# Side-chain substitutions in a minibinder against molybdenum cofactor guanylyltransferase

The target is molybdenum cofactor guanylyltransferase from Sphingomonadaceae.

Target sequence: MRILVLAGGEGRRIGGLKPQRLLGGESLLDRALRFARAWSDEVEVADGGSDAPGIGGPLGAVAGALAKGGDFLTIACDMPFLPHDLAERLARTEAAAALAESGGRLHPVCALWRARAADGLAAYLATGRRSLHGFAEAVGYEAVEWGTDPVDAFFNINDEDDLARAEAMLSNAL

Starting binder, 76 residues: QKPWEVEVLSDDEILVDIMPSRPDRKKADKKWFKKQIELALKEMDKKGFELEDPKKYEKQMKSGRSVDLILRRKKQ

Folding the sequences together gives this model.
């Protein structure tokens, strides 16, 4: 299964930290790559270079990957504590898209995209919408929920306070 | 917790996606979306972003569905 790591503008939130920022001495990007390589030998970074032309954000990266055919998993590098069963549990679904969920909140950037999702892309873009969540709605998705106790595995780093919290979480896990 | 996500489209352009949590999805009617959009726009205004095309946004709001808010960095 291909894994696409969202690292450029398409995977960052406003005010989010760059993928090169360090957590426990390892960049967020390198950490995400290490996690992805535990699941697959086919890992790619979406940094804007392979995005579909004229589609910004995470959807641009997903569209580019859909054009290559086959199924693929997306992850964001600003979520440093992703669960090791992410790929396995998302793969148990049958929908065109399987989205991770925790605490009642969807994480469209942590999703399995099946090849047939490509059939809905042109119609979705014609609506004028560009959100990744909206695309998942348009093609049909299943949500797969993880618990949040003792911590939310989908905790994401948006600013320096979040990075400090992530450093503390990493130290407690040791 | 805020029921919206922010996606970066470019250096000057962001997308705000109003995304109801699971408890709110069945309750998310036009009035709920209008309220969340107003709150999100106020917060993004403080961060220096404004609606790129207010007329497009008004049409999307009438649908009563999930709404993509496209915002552009304010000019000095």
């Amino acid at each position: 299964m291909r894994i696409l790591v969202l690292a450029g503008g398409e995977g960052r939130r406003i005010g989010g930290l760059k993928p090169q920022r360090l957590l426990g001495g390892e960049s967020l990007l390198d950490r995400a790559l290490r996690f992805a390589r535990a699941w697959s030998d086919e890992v790619e970074v979406a940094d804007g270079g392979s995005d579909a032309p004229g589609i910004g954000g995470p959807l641009g990266a997903v569209a580019g990957a859909l054009a290559k055919g086959g199924d693929f998993l997306t992850i964001a590098c600003d979520m440093p504590f992703l669960p090791h069963d992410l790929a396995e549990r998302l793969a148990r679904t049958e929908a065109a898209a399987a989205l991770a969920e925790s605490g009642g909140r969807l994480h469209p950037v942590c999703a399995l995209w099946r090849a047939r999702a490509a059939d809905g892309l042109a119609a979705y873009l014609a609506t004028g919408r560009r959100s990744l969540h909206g695309f998942a709605e348009a093609v049909g998705y299943e949500a797969v929920e993880w618990g949040t106790d003792p911590v939310d595995a989908f905790f994401n780093i948006n600013d320096e306070d979040d990075l400090a919290r992530a450093e503390a979480m990493l130290s407690n896990a040791l | 917790q805020k029921p919206w996500e922010v996606e970066v489209l470019s250096d000057d352009e962001i997308l705000v996606d109003i995304m109801p949590s699971r408890p709110d999805r069945k309750k998310a009617d036009k009035k709920w979306f209008k309220k969340q959009i107003e709150l999100a726009l106020k917060e993004m205004d403080k961060k220096g972003f404004e609606l790129e095309d207010p007329k497009k946004y008004e049409k999307q709001m009438k649908s009563g569905r999930s709404v993509d808010l496209i915002l552009r960095r304010k000019k000095q």

Every structure and effect described here is a computed prediction, and none rests on a binding measurement.

## Trial 1: M19F

M19F is predicted to strengthen binding to the target. On the binder's second strand, Met19 lies against target Leu106, Pro108 and His133. Phe19 keeps His133, exchanges the other two for Arg105, and hydrogen-bonds to that arginine through its backbone. A flat ring plausibly suits the histidine and arginine better than a flexible methionine does.

Elsewhere, binder Gln60 and Ser66 gain hydrogen bonds to target Arg129, while binder Lys2 and Glu7 each lose one, so the benefit may not be purely local. This variant becomes the reference.

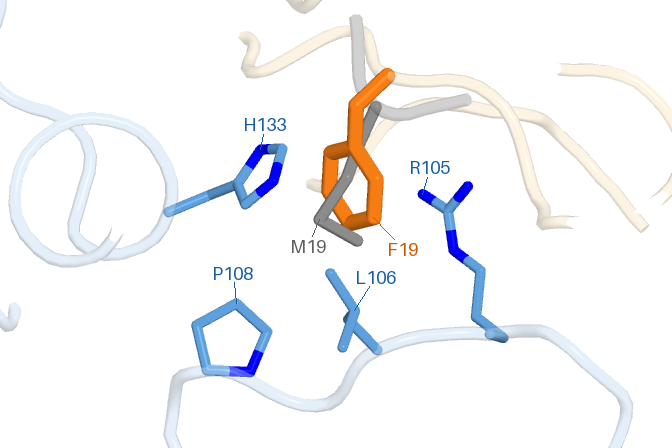
M19F with target Arg105, Leu106, Pro108 and His133, showing the old side chain in gray, the new one in orange and the target's residues in blue. Throughout, dashed lines are the polar contacts of just the one model drawn; the description keeps to bonds found in a majority of the models.

## Trial 2: L15R

The complex with the L15R binder is predicted to be far looser than with the reference. Leu15, also on strand 2, rests against target Arg130 and Ser131, and Arg15 touches the same pair, so the contacts alone do not explain the drop. A likely cause is the positive charge now placed beside target Arg130. Leu15 stays.

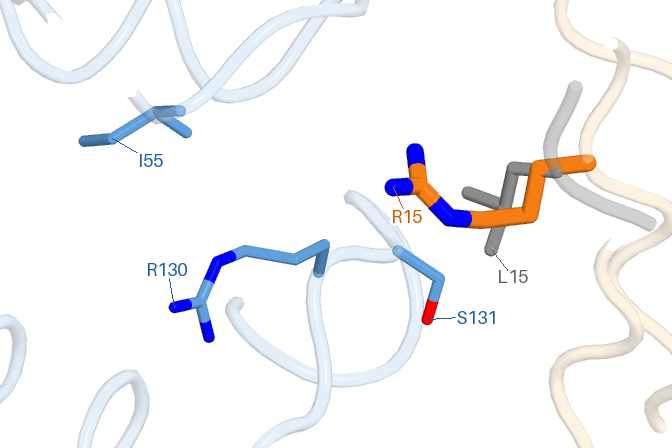
L15R with target Ile55, Arg130 and Ser131.

## Trial 3: D17S

Introducing D17S into the binder raises its predicted affinity. Asp17 on strand 2 sits against target Ser131, whereas the smaller Ser17 only grazes Ser131 and His133. Binder Phe19 now reaches target Pro108, and binder Arg25 bonds to the backbone of target Gly104, although binder Glu5 loses a salt bridge to target Arg13.

Serine adds little contact itself, so the gain may come from removing a carboxylate that is costly to shield from water. The reference is now M19F/D17S.

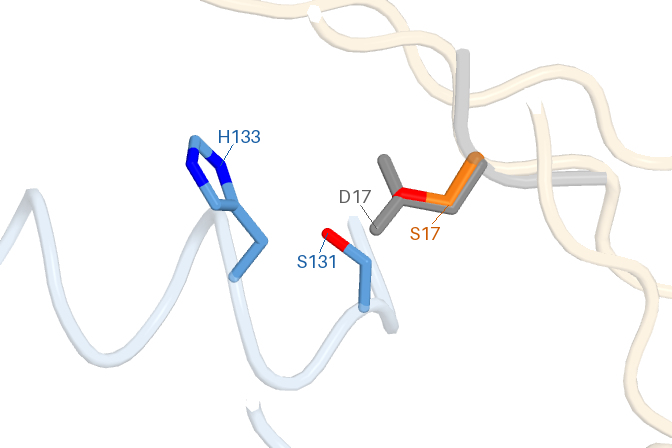
D17S with target Ser131 and His133.

## Trial 4: E5Q

Variant E5Q, assessed against the target, shows a predicted loss in affinity. Glu5 on the binder's first strand forms a salt bridge with target Arg105. Neutral Gln5 cannot, and merely brushes Arg105, Leu106 and Pro108. The bond from binder Arg25 to target Gly104 also disappears. Giving up the charge pair with no new bond in return may account for the loss. Glu5 is retained.

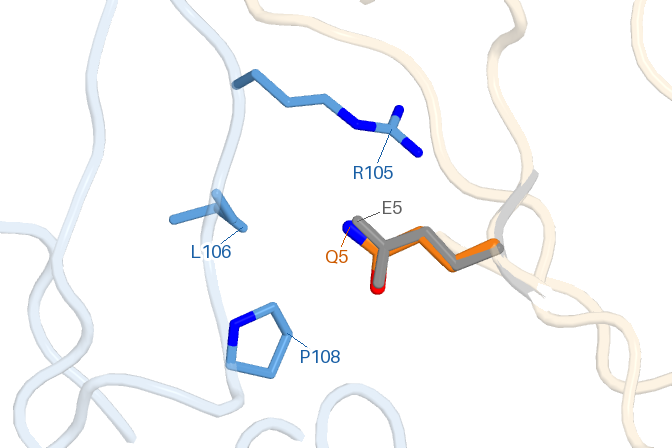
E5Q with target Arg105, Leu106 and Pro108.

## Trial 5: L15V

L15V is predicted to tighten binding. Where Leu15 touches target Arg130 and Ser131, the shorter Val15 touches only Ser131. Binder Leu9 takes up contact with Arg130, and binder Glu7 meets Ser131 and regains its hydrogen bond to the backbone of target Leu132. A contact between binder Arg65 and target Glu137 is lost.

Valine favors strands, and its compact shape may let neighboring residues settle against the target. Together with L15R, this suggests that position 15 prefers a small, uncharged side chain. The reference becomes M19F/D17S/L15V.

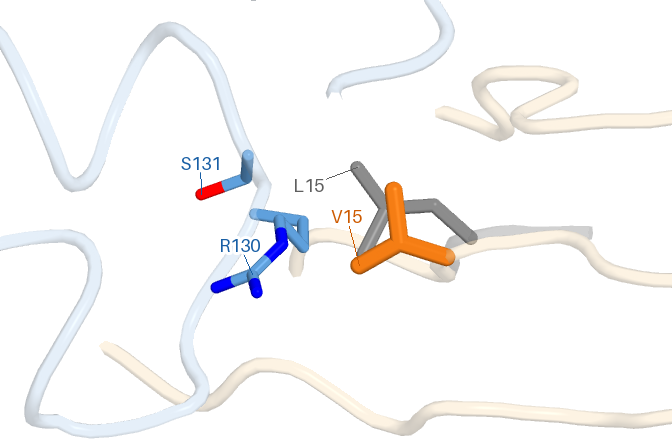
L15V with target Arg130 and Ser131.

## Trial 6: E5Q

With Val15 in place, the complex bearing E5Q is predicted to be about as tight as the reference. The salt bridge to target Arg105 is again lost, but this time Gln5 hydrogen-bonds to the backbone of target Leu106, and binder Ser17 bonds to target Ser131. These bonds may supply the compensation missing in trial 4, so the cost of E5Q appears to depend on its surroundings. The reference keeps Glu5.

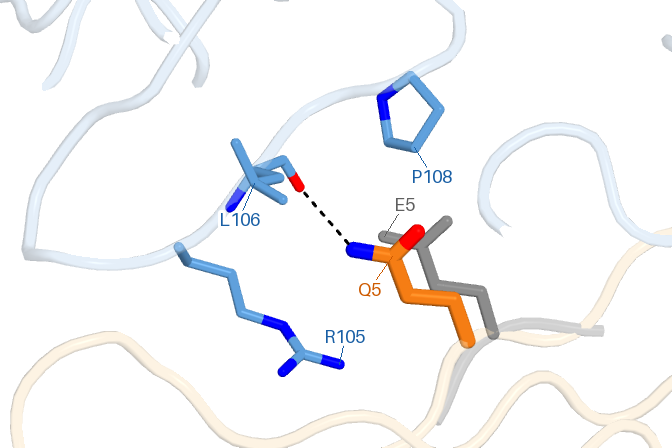
E5Q with target Arg105, Leu106 and Pro108.

## Trial 7: K30E

Introducing K30E leaves the predicted affinity essentially where it was. Position 30 is on the binder's second helix, and neither lysine nor glutamate makes lasting contact with the target. The charge reversal is probably too remote to matter, and it is not carried forward.

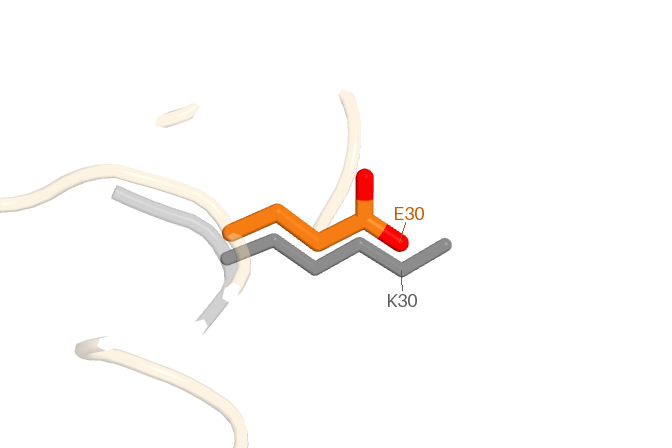
K30E, with no target residue near enough to be drawn.

## Trial 8: R72K

Variant R72K shows no appreciable change in computed affinity. Arg72 on the binder's fourth strand has no persistent partner on the target, and Lys72 preserves the charge without finding one. Arg72 stays.

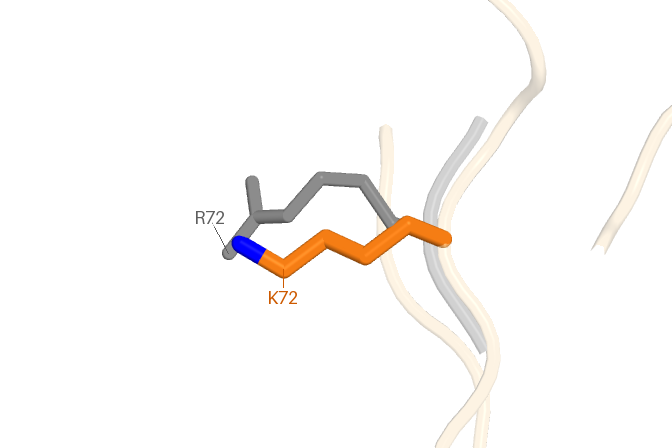
R72K, with no target residue within drawing range.

## Trial 9: F49Y

F49Y leaves predicted binding about the same. Phe49 on the binder's third strand leans against target Ile14, as does Tyr49. The shared ring presumably provides this hydrophobic contact, while the added hydroxyl gains no bond to the target. Phe49 is kept.

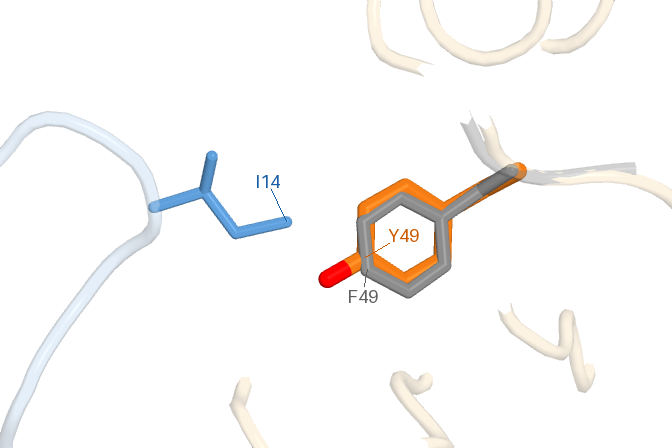
F49Y with target Ile14.

## Trial 10: K47E

The complex bearing K47E is predicted to differ little in strength from the reference. Lys47 on helix 2 only skims target Ile14, while Glu47 makes fuller contact. Isoleucine offers no partner for either charge, which may be why the reversal brings nothing. Lys47 remains.

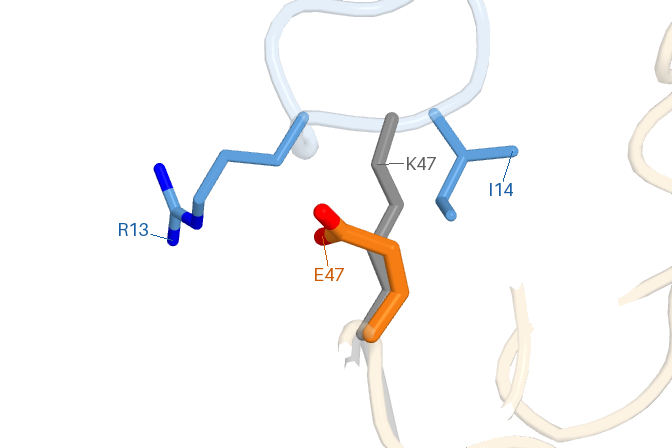
K47E with target Arg13 and Ile14.

## Trial 11: E7V

Introducing E7V sharply lowers the predicted affinity. Glu7 on strand 1 lies against target Pro58 and Ser131 and hydrogen-bonds to the backbone of Leu132. Val7 retains only the Pro58 contact. Binder Val15 and Asp68 also lose their close contacts with Ser131, and Asp68 no longer bonds to target Tyr124.

Valine is too short and nonpolar to accept a backbone hydrogen bond, and the wider losses suggest that Glu7 helps seat this whole patch. Glu7 stays.

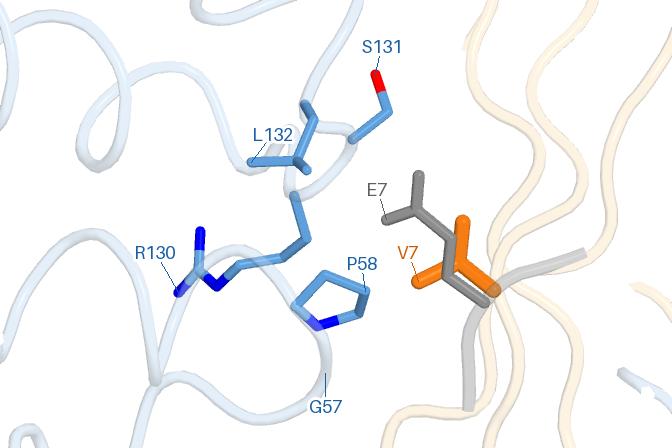
E7V with target Gly57, Pro58, Arg130, Ser131 and Leu132.

## Trial 12: D68T

Variant D68T shows a large predicted loss in affinity. Asp68 on strand 4 forms a salt bridge with target Arg129 and hydrogen-bonds to Tyr124, Ser131 and the backbone of Arg130 and Ser131. Thr68 still bonds to Arg129 and Ser131, but the salt bridge, the Tyr124 bond and both backbone bonds are gone. Binder Ile70 also loses touch with target Arg130.

A single neutral hydroxyl apparently cannot replace a carboxylate whose two oxygens serve several donors at once. Asp68 is retained.

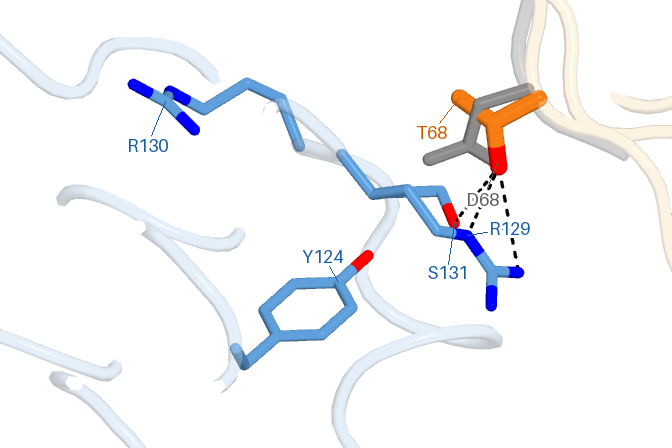
D68T with target Tyr124, Arg129, Arg130 and Ser131.

## Trial 13: R73E

R73E has little effect on predicted binding. Arg73 on strand 4 makes no sustained contact with the target, whereas Glu73 forms a salt bridge with target Arg13. The new pair brings no clear benefit, perhaps because water competes for both charges. It is not adopted.

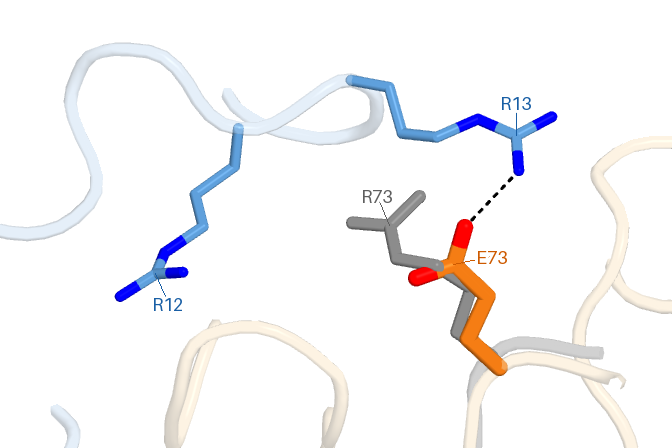
R73E with target Arg12 and Arg13.

## Trial 14: K47L

The complex bearing K47L is expected to be about as tight as the reference. Leu47 turns the glancing contact of Lys47 with target Ile14 into a fuller, hydrophobic one. Since leucine, glutamate and lysine all fare alike, this helix position seems to contribute little. Lys47 stays.

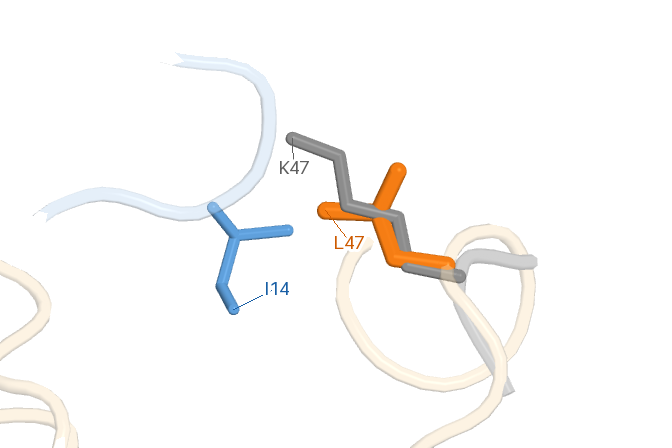
K47L with target Ile14.

## Trial 15: V8I

Introducing V8I roughly preserves the predicted affinity. Val8 on strand 1 nestles against target Glu10, Arg12 and Arg13, with a backbone-to-backbone hydrogen bond to Gly57. Ile8 keeps that bond and both arginine contacts, trading Glu10 for target Ile14. The two branched side chains appear interchangeable, and Val8 remains.

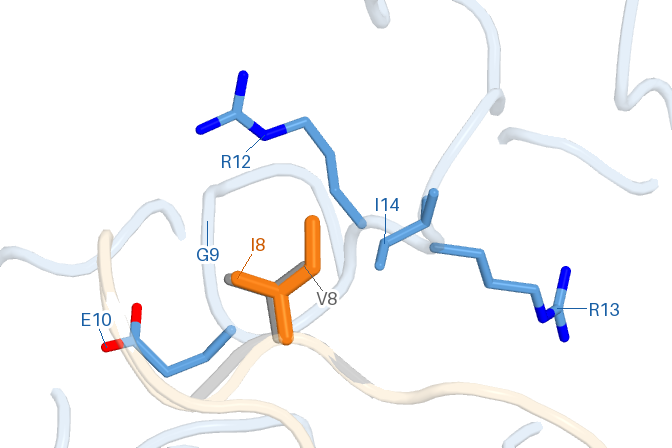
V8I with target Gly9, Glu10, Arg12, Arg13 and Ile14.

## The resulting design

The best design overall is M19F/D17S/L15V, with all three substitutions on strand 2. It is predicted to bind far better than the starting binder, and its interface is modelled with confidence.

Final binder: QKPWEVEVLSDDEIVVSIFPSRPDRKKADKKWFKKQIELALKEMDKKGFELEDPKKYEKQMKSGRSVDLILRRKKQ

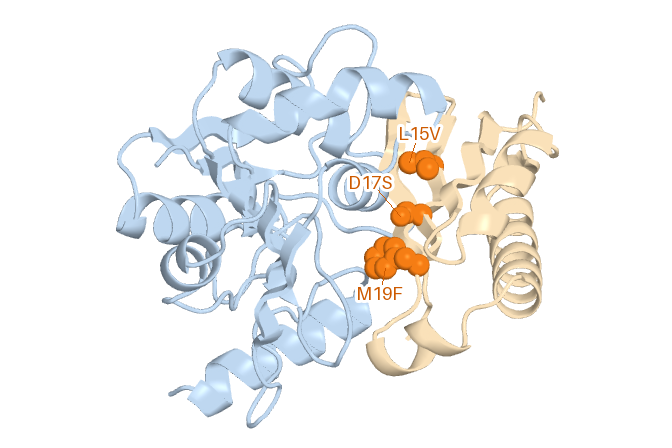
The whole final complex, with the target in pale blue, the binder in pale orange and the side chains that differ from the start as orange spheres.

## What the target wants from a binder

The predictions favor two carboxylates facing the target's Arg129–Leu132 segment: binder Glu7 and Asp68. Both bond to the target's backbone, and replacing them with valine and threonine, respectively, is very costly. Between-residue fit along strand 2 also appears to matter, with compact Val15 and small, neutral Ser17 near target Ser131, and aromatic Phe19 against target Arg105 and His133. Glutamate is the safer choice at binder position 5, opposite target Arg105, though glutamine is tolerated in one background.

Binder Val6, Ile14 and Phe49 provide hydrophobic cover for target Ile14. Binder Arg22 pairs with target Glu101 and Glu145, Arg25 with Glu101, and Arg65 with Glu137. Of these six binder residues, only Phe49 is tested, so the importance of the others is inferred from contacts alone.

The predictions argue against arginine at binder position 15, beside target Arg130, and against removing the carboxylates at 7 and 68. The substitutions tried at 8, 30, 47, 49, 72 and 73 change little, even when they add a contact or a salt bridge.